# Side-chain requirements of a minibinder against a clostridial DUF2007 protein

The starting design was an 83-residue minibinder that lay with its first and third helices against a largely helical face of the target, a DUF2007 domain-containing protein from Clostridia. All structures and binding effects described here were computed rather than measured, and may be mistaken.

Target sequence: MEWVKLASVRNDLEADLLGGLLDGEGIPVQKKYPRAGQYLKVFLGPVVEVEVWVPVARKEEARRVLEVFLDANPS

Starting binder sequence: MSARELLKELVRLFFRFIDERIREFLFSEEPFSERRYKRRARRFVRRLRRLARRNGSKRGLRFVKFLERVARKLLRYLKEASQ

Predicted structure:
Amino acid sequence: MEWVKLASVRNDLEADLLGGLLDGEGIPVQKKYPRAGQYLKVFLGPVVEVEVWVPVARKEEARRVLEVFLDANPS
Amino acid sequence: MSARELLKELVRLFFRFIDERIREFLFSEEPFSERRYKRRARRFVRRLRRLARRNGSKRGLRFVKFLERVARKLLRYLKEASQ
């Protein structure tokens, strides 16, 4: 199964929200923490970048879910 | 309301909940209270559950159960930060 990065989000809670929406569509999800080795205090991880990855075969479907997520959290 | 619109609204409401709890933690003169957080979280989840039920959405109800777990994760983060 080949994976592609769908999005990067600001913290673990946002990653969980996006992941939950994807899981609700039956889309497999992986989280990756590309900067975890640079931070000794990750327990409050509100400023730890989190990458959300999905199978390549589900990328376009996942992109539509991402649009819903982004629309719900306008800056 | 469509299923897409419902899920978007649930996420929007949850982002507001998160923001309110973090702002309270950082800027409130009162110390963090696990009991107060749990009371607010229960009330908030009940509101989300009612919204999903009014829309007849099993998918929405499953998502609310997931959001309840995320609210418990946020509780853990705030407890650790308060110590």

Binder helix 1 laid L7, V11, F14, F15 and I18 across a hydrophobic patch that included target L13, L17, L21, F69 and A72. On helix 3, F63 and F66 covered target G20. Around the edge, binder K8, R59 and K73 formed salt bridges with target D71, E25 and the D12/D16 pair, respectively. Each step was compared with the incumbent, the best design up to that point. Mutations always refer to the binder.

## Step 1. F66T

Carrying F66T, the binder was predicted to interact more strongly than the starting design, and it became the incumbent. The phenylalanine had rested on target D16 and G20, whereas threonine kept only G20. Elsewhere, binder R12 reached target D71 and A72, and binder R62 hydrogen-bonded to the backbone of target G24. The smaller side chain may have let the helices settle more favorably.

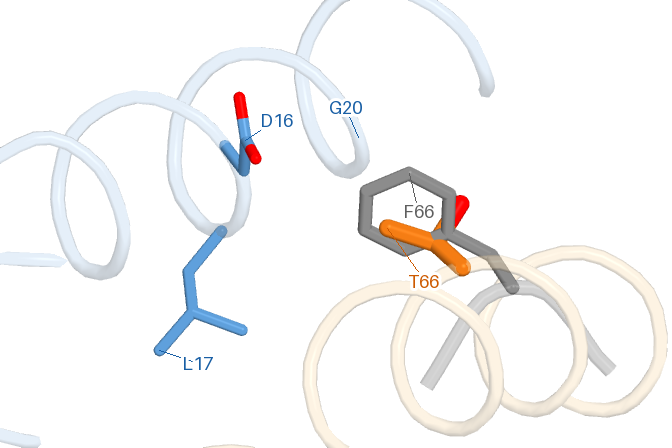
F66T beside target D16, L17 and G20, with the old side chain in gray, the new one in orange and target residues in blue. These views use one predicted model apiece and draw its polar contacts as dashes; only those that persist from model to model count as bonds in the text.

## Step 2. F14V

The F14V mutant looked like a step backward in the predictions and was discarded. Valine on helix 1 still touched target L17, but binder F63 shifted from target G20 to L17, and the R12 salt bridge disappeared. The shorter side chain probably covered the leucine less fully.

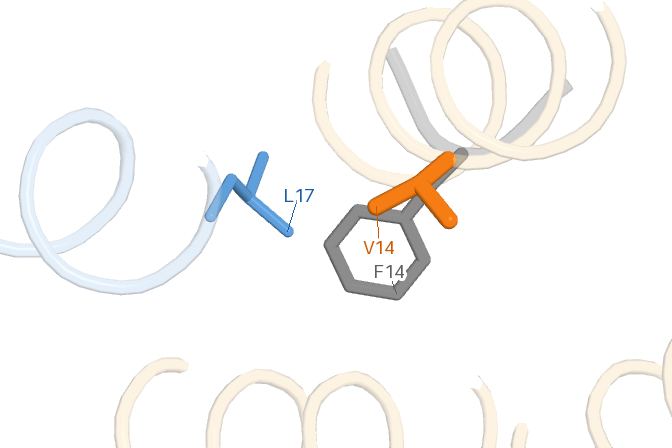
F14V with target L17.

## Step 3. R12N and R62M

Together, R12N and R62M were predicted to be neutral for binding and were not retained. Asparagine gave up the salt bridge to target D71 and only grazed A72, while methionine lost the hydrogen bond to target G24. Binder Y77 gained contact with target F43. Neither arginine appeared essential in this background.

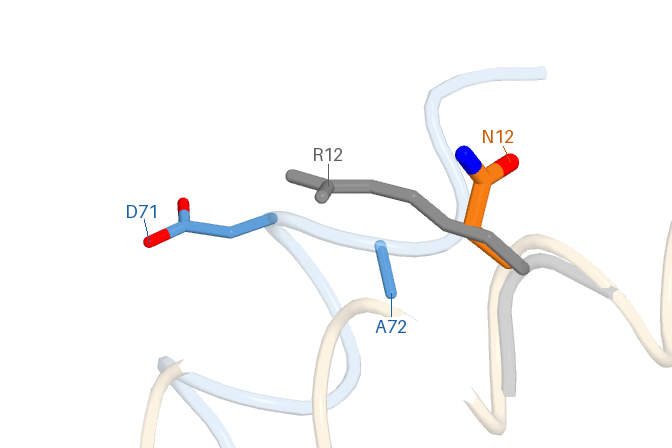
R12N with target D71 and A72.

## Step 4. Y77E

In modelled binding, the Y77E variant underperformed the incumbent and was dropped. The tyrosine on helix 3 had lain against target L13 and loop residues G45 and P46. Glutamate merely brushed V42 and F43, and the R12 salt bridge was lost. A carboxylate was presumably a poor substitute for a broad ring on this mostly nonpolar surface.

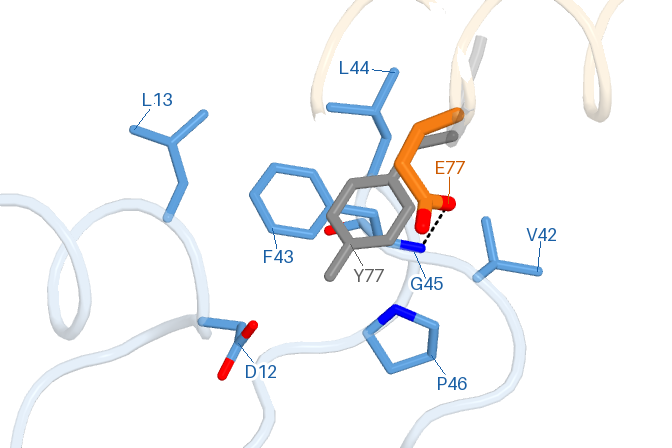
Y77E with target D12, L13 and V42 through P46.

## Step 5. R59V and Y77R

Predicted affinity with R59V and Y77R declined sharply, and the pair was rejected. Valine could not maintain the salt bridge with target E25. Arginine at 77 lay along target L44 and G45 and hydrogen-bonded to the L44 backbone, but abandoned L13. Either mutation could have been responsible, although losing L13 echoed Y77E.

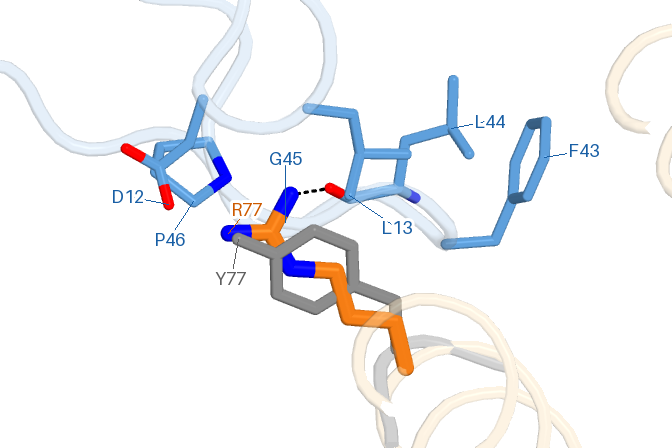
Y77R with target D12, L13 and F43 through P46.

## Step 6. F63V and T66Y

With F63V and T66Y, expected binding moved steeply downward, and the incumbent stood. Binder F63 had covered target G20 and L21, with T66 also on G20. The variant could not be placed reliably, so its contacts offered no explanation. It had both removed a ring from 63 and restored bulk at 66, and these effects could not be separated.

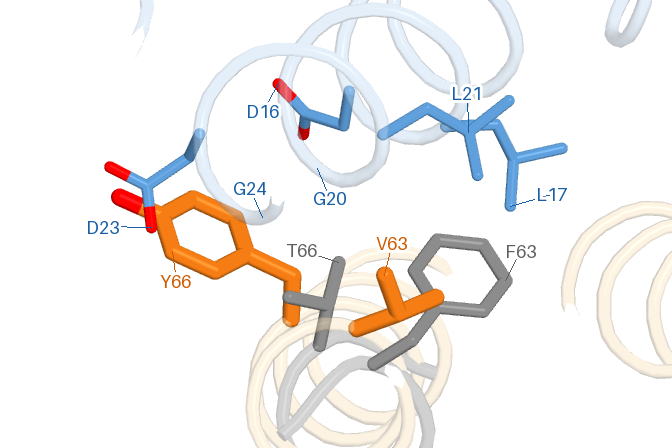
F63V and T66Y with target D16, L17, G20, L21, D23 and G24.

## Step 7. F63M

Carrying F63M, the binder formed a far weaker predicted interaction, and the mutation was discarded. Methionine kept target L21 but not G20. Helix 1 also loosened, as binder L7, K8 and R12 lost contacts with target L21, V68 and D71, respectively. A rigid ring may have supported the interface in a way that a flexible chain could not.

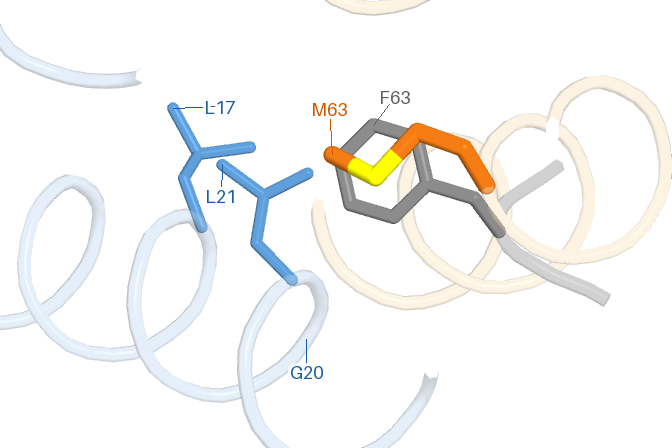
F63M with target L17, G20 and L21.

## Step 8. R12V

The R12V mutant looked much like the incumbent in computed binding and was not adopted. Valine preserved contact with target A72 without the D71 salt bridge, and binder T66 slipped off target G20. This supported the view that the R12 salt bridge was dispensable, and that its loss explained little in other steps.

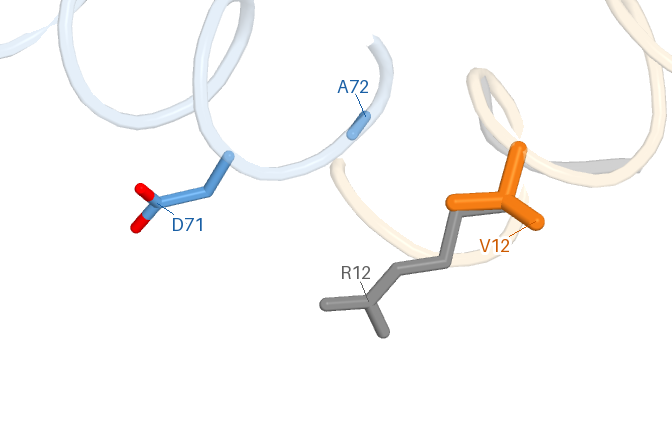
R12V with target D71 and A72.

## Step 9. K8L

K8L was predicted to be detrimental to binding and was rejected. Like the lysine on helix 1, leucine touched target V68, D71 and A72, but it could not pair with the aspartate. Because the R12 salt bridge also vanished, D71 lost both partners, suggesting that a nearby positive charge was useful.

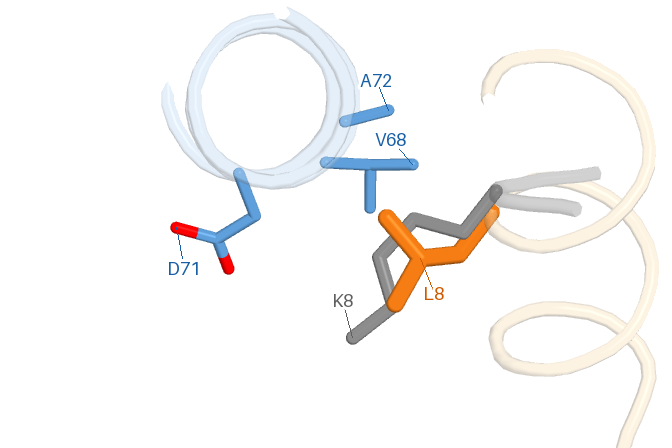
K8L with target V68, D71 and A72.

## Step 10. L26F

The predicted binding of the L26F variant paralleled that of the incumbent, which remained in place. Leucine had made no consistent target contact, whereas phenylalanine reached target loop residue F43. The R12 salt bridge was again absent. Extra packing at this edge brought no evident net benefit.

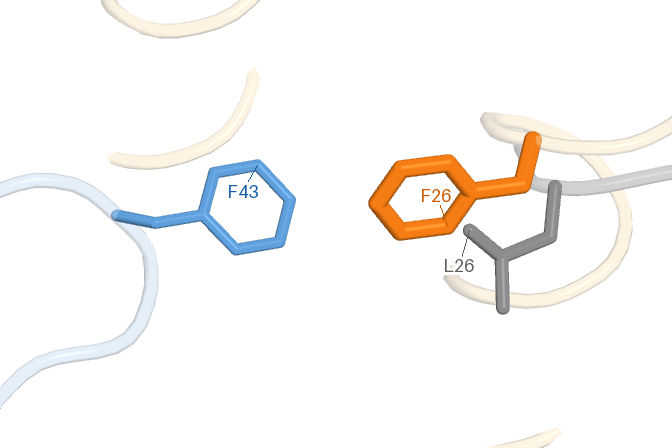
L26F with target F43.

## Step 11. A3E and F63Y

Predicted affinity improved with A3E and F63Y, and the pair became the incumbent. Neither residue at position 3 engaged the target steadily. Tyrosine kept a ring on target L21 but left G20, so losing G20 was unlikely to explain the F63M result alone. Helix 1 shifted: L7 and V11 left target L21, while R4 paired with target D71, L7 met V68 and F15 met A72. Only position 63 touched the target, but neither mutation was tested separately.

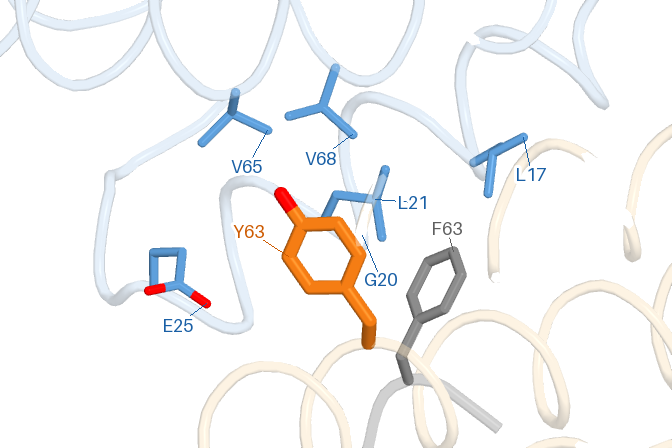
F63Y with target L17, G20, L21, E25, V65 and V68.

## Step 12. V11L and L67V

With V11L and L67V, modelled binding moved upward, and both were carried forward. Valine at 11 had touched only target A72, whereas leucine also reached L21, V68 and F69. Position 67 gave up a marginal contact with target L17, and binder L7 left target V68. Fuller occupation of the hydrophobic patch was a plausible cause, though L67V may have contributed.

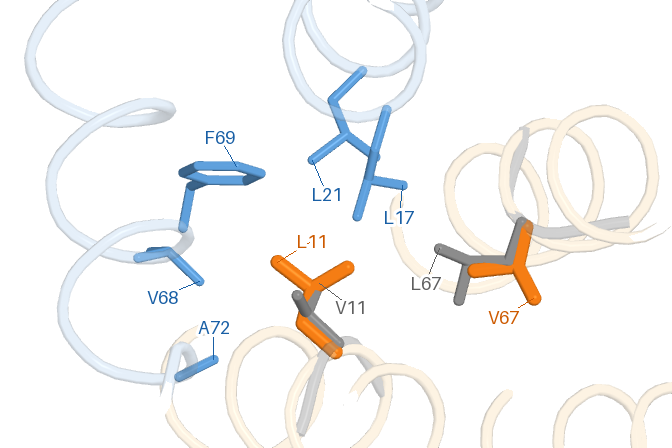
V11L and L67V with target L17, L21, V68, F69 and A72.

## Step 13. I22V

Carrying I22V, the binder matched the incumbent in predicted strength, and the mutation was set aside. Isoleucine on helix 1 had contacted target F43 and L44. The shorter valine held neither, and binder Y77 also lost L44. These loop contacts seemed to contribute little.

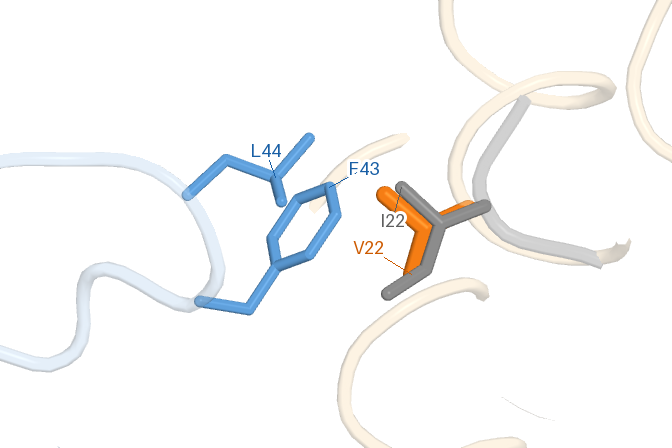
I22V with target F43 and L44.

## Step 14. K8R

The K8R mutant looked indistinguishable from the incumbent in the predictions and was not kept. In this background, lysine touched target D71 and A72 without a salt bridge. Arginine kept those contacts and restored the bridge to no apparent advantage, so retaining a long, basic side chain may have sufficed.

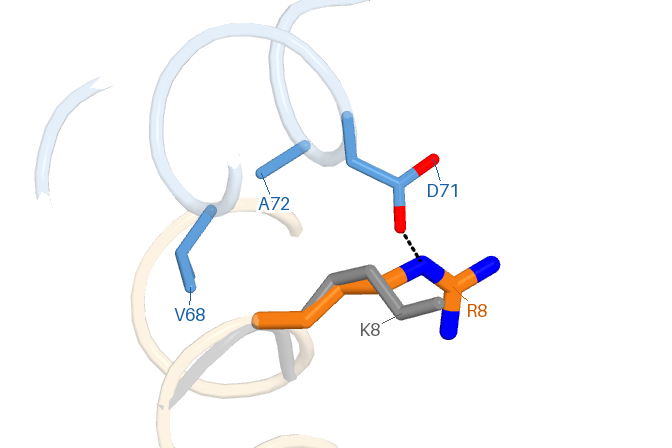
K8R with target V68, D71 and A72.

## Step 15. L11W and F14L

L11W with F14L was predicted to be strongly detrimental and was rejected. Binder L11 had fitted among target L21, V68, F69 and A72, and F14 had covered L17. No dependable binding arrangement emerged for the variant. Tryptophan may have overfilled its site, but leucine at 14 also removed a ring, as F14V had.

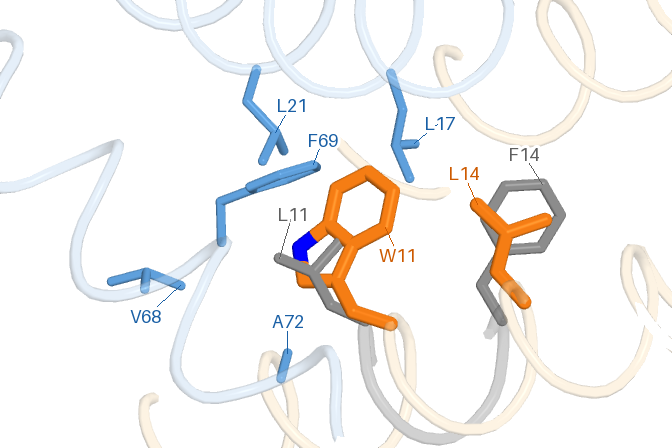
L11W and F14L with target L17, L21, V68, F69 and A72.

## Step 16. F25Y and K73E

In computed binding, the variant with F25Y and K73E performed on a par with the incumbent and was not adopted. Position 25 lost target F43, and binder I22 lost target L44. Glutamate at 73 surrendered the salt bridges to target D12 and D16 and sat near the like-charged D16, although it ended the lysine's proximity to target K31. The contacts did not readily explain this tolerance.

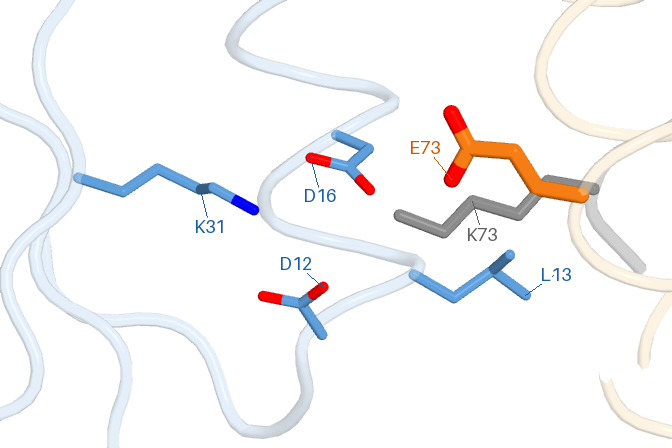
K73E with target D12, L13, D16 and K31.

## Step 17. F15A and R62Q

Predicted affinity declined with F15A and R62Q, and the incumbent was retained. Binder F15 had spanned target L17, F69, A72, N73 and P74, whereas alanine scarcely reached A72 and N73. Binder K8 and L11 also lost some packing. Glutamine kept the hydrogen bond to target G24 but not the salt bridge that R62 had acquired with E25. Losing the ring was the likelier cause, though it was not isolated.

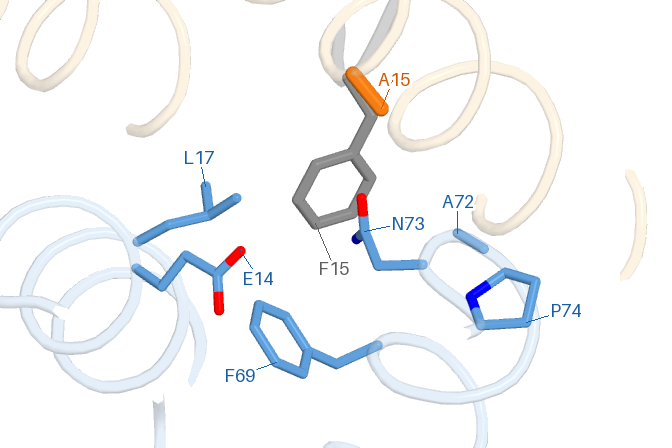
F15A with target E14, L17, F69, A72, N73 and P74.

## What the target wants from a binder

The best design came from step 12 and carried A3E, V11L, F63Y, F66T and L67V. It was predicted to bind far better than the start, with a confidently modelled interface.

Final binder sequence: MSERELLKELLRLFFRFIDERIREFLFSEEPFSERRYKRRARRFVRRLRRLARRNGSKRGLRYVKTVERVARKLLRYLKEASQ

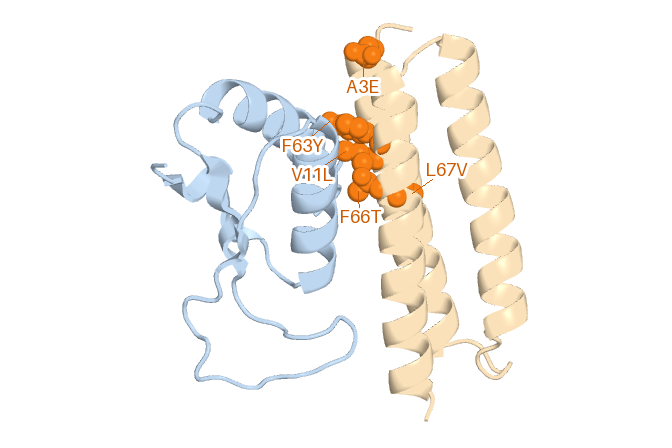
The final complex, with the target in pale blue, the binder in pale orange and side chains that differ from the start as orange spheres.

The predictions favored close hydrophobic coverage of target L13, L17, L21, F69 and A72. On the binder, this meant leucine at 11 and aromatic rings at 14, 63, 77 and probably 15. Position 66 favored the small threonine, which in the final model hydrogen-bonded to the backbone of target G20. A basic residue at 8 appeared to suit target D71, and arginine at 59 may have helped at E25. By contrast, the salt bridges from 12 and 73 and additional packing on target F43 seemed to matter little.

The predictions argued against replacing the interface rings with smaller, flexible or charged side chains, against bulk at 66 and against leucine at 8. Tryptophan at 11 was also suspect, although it was tested only alongside another mutation.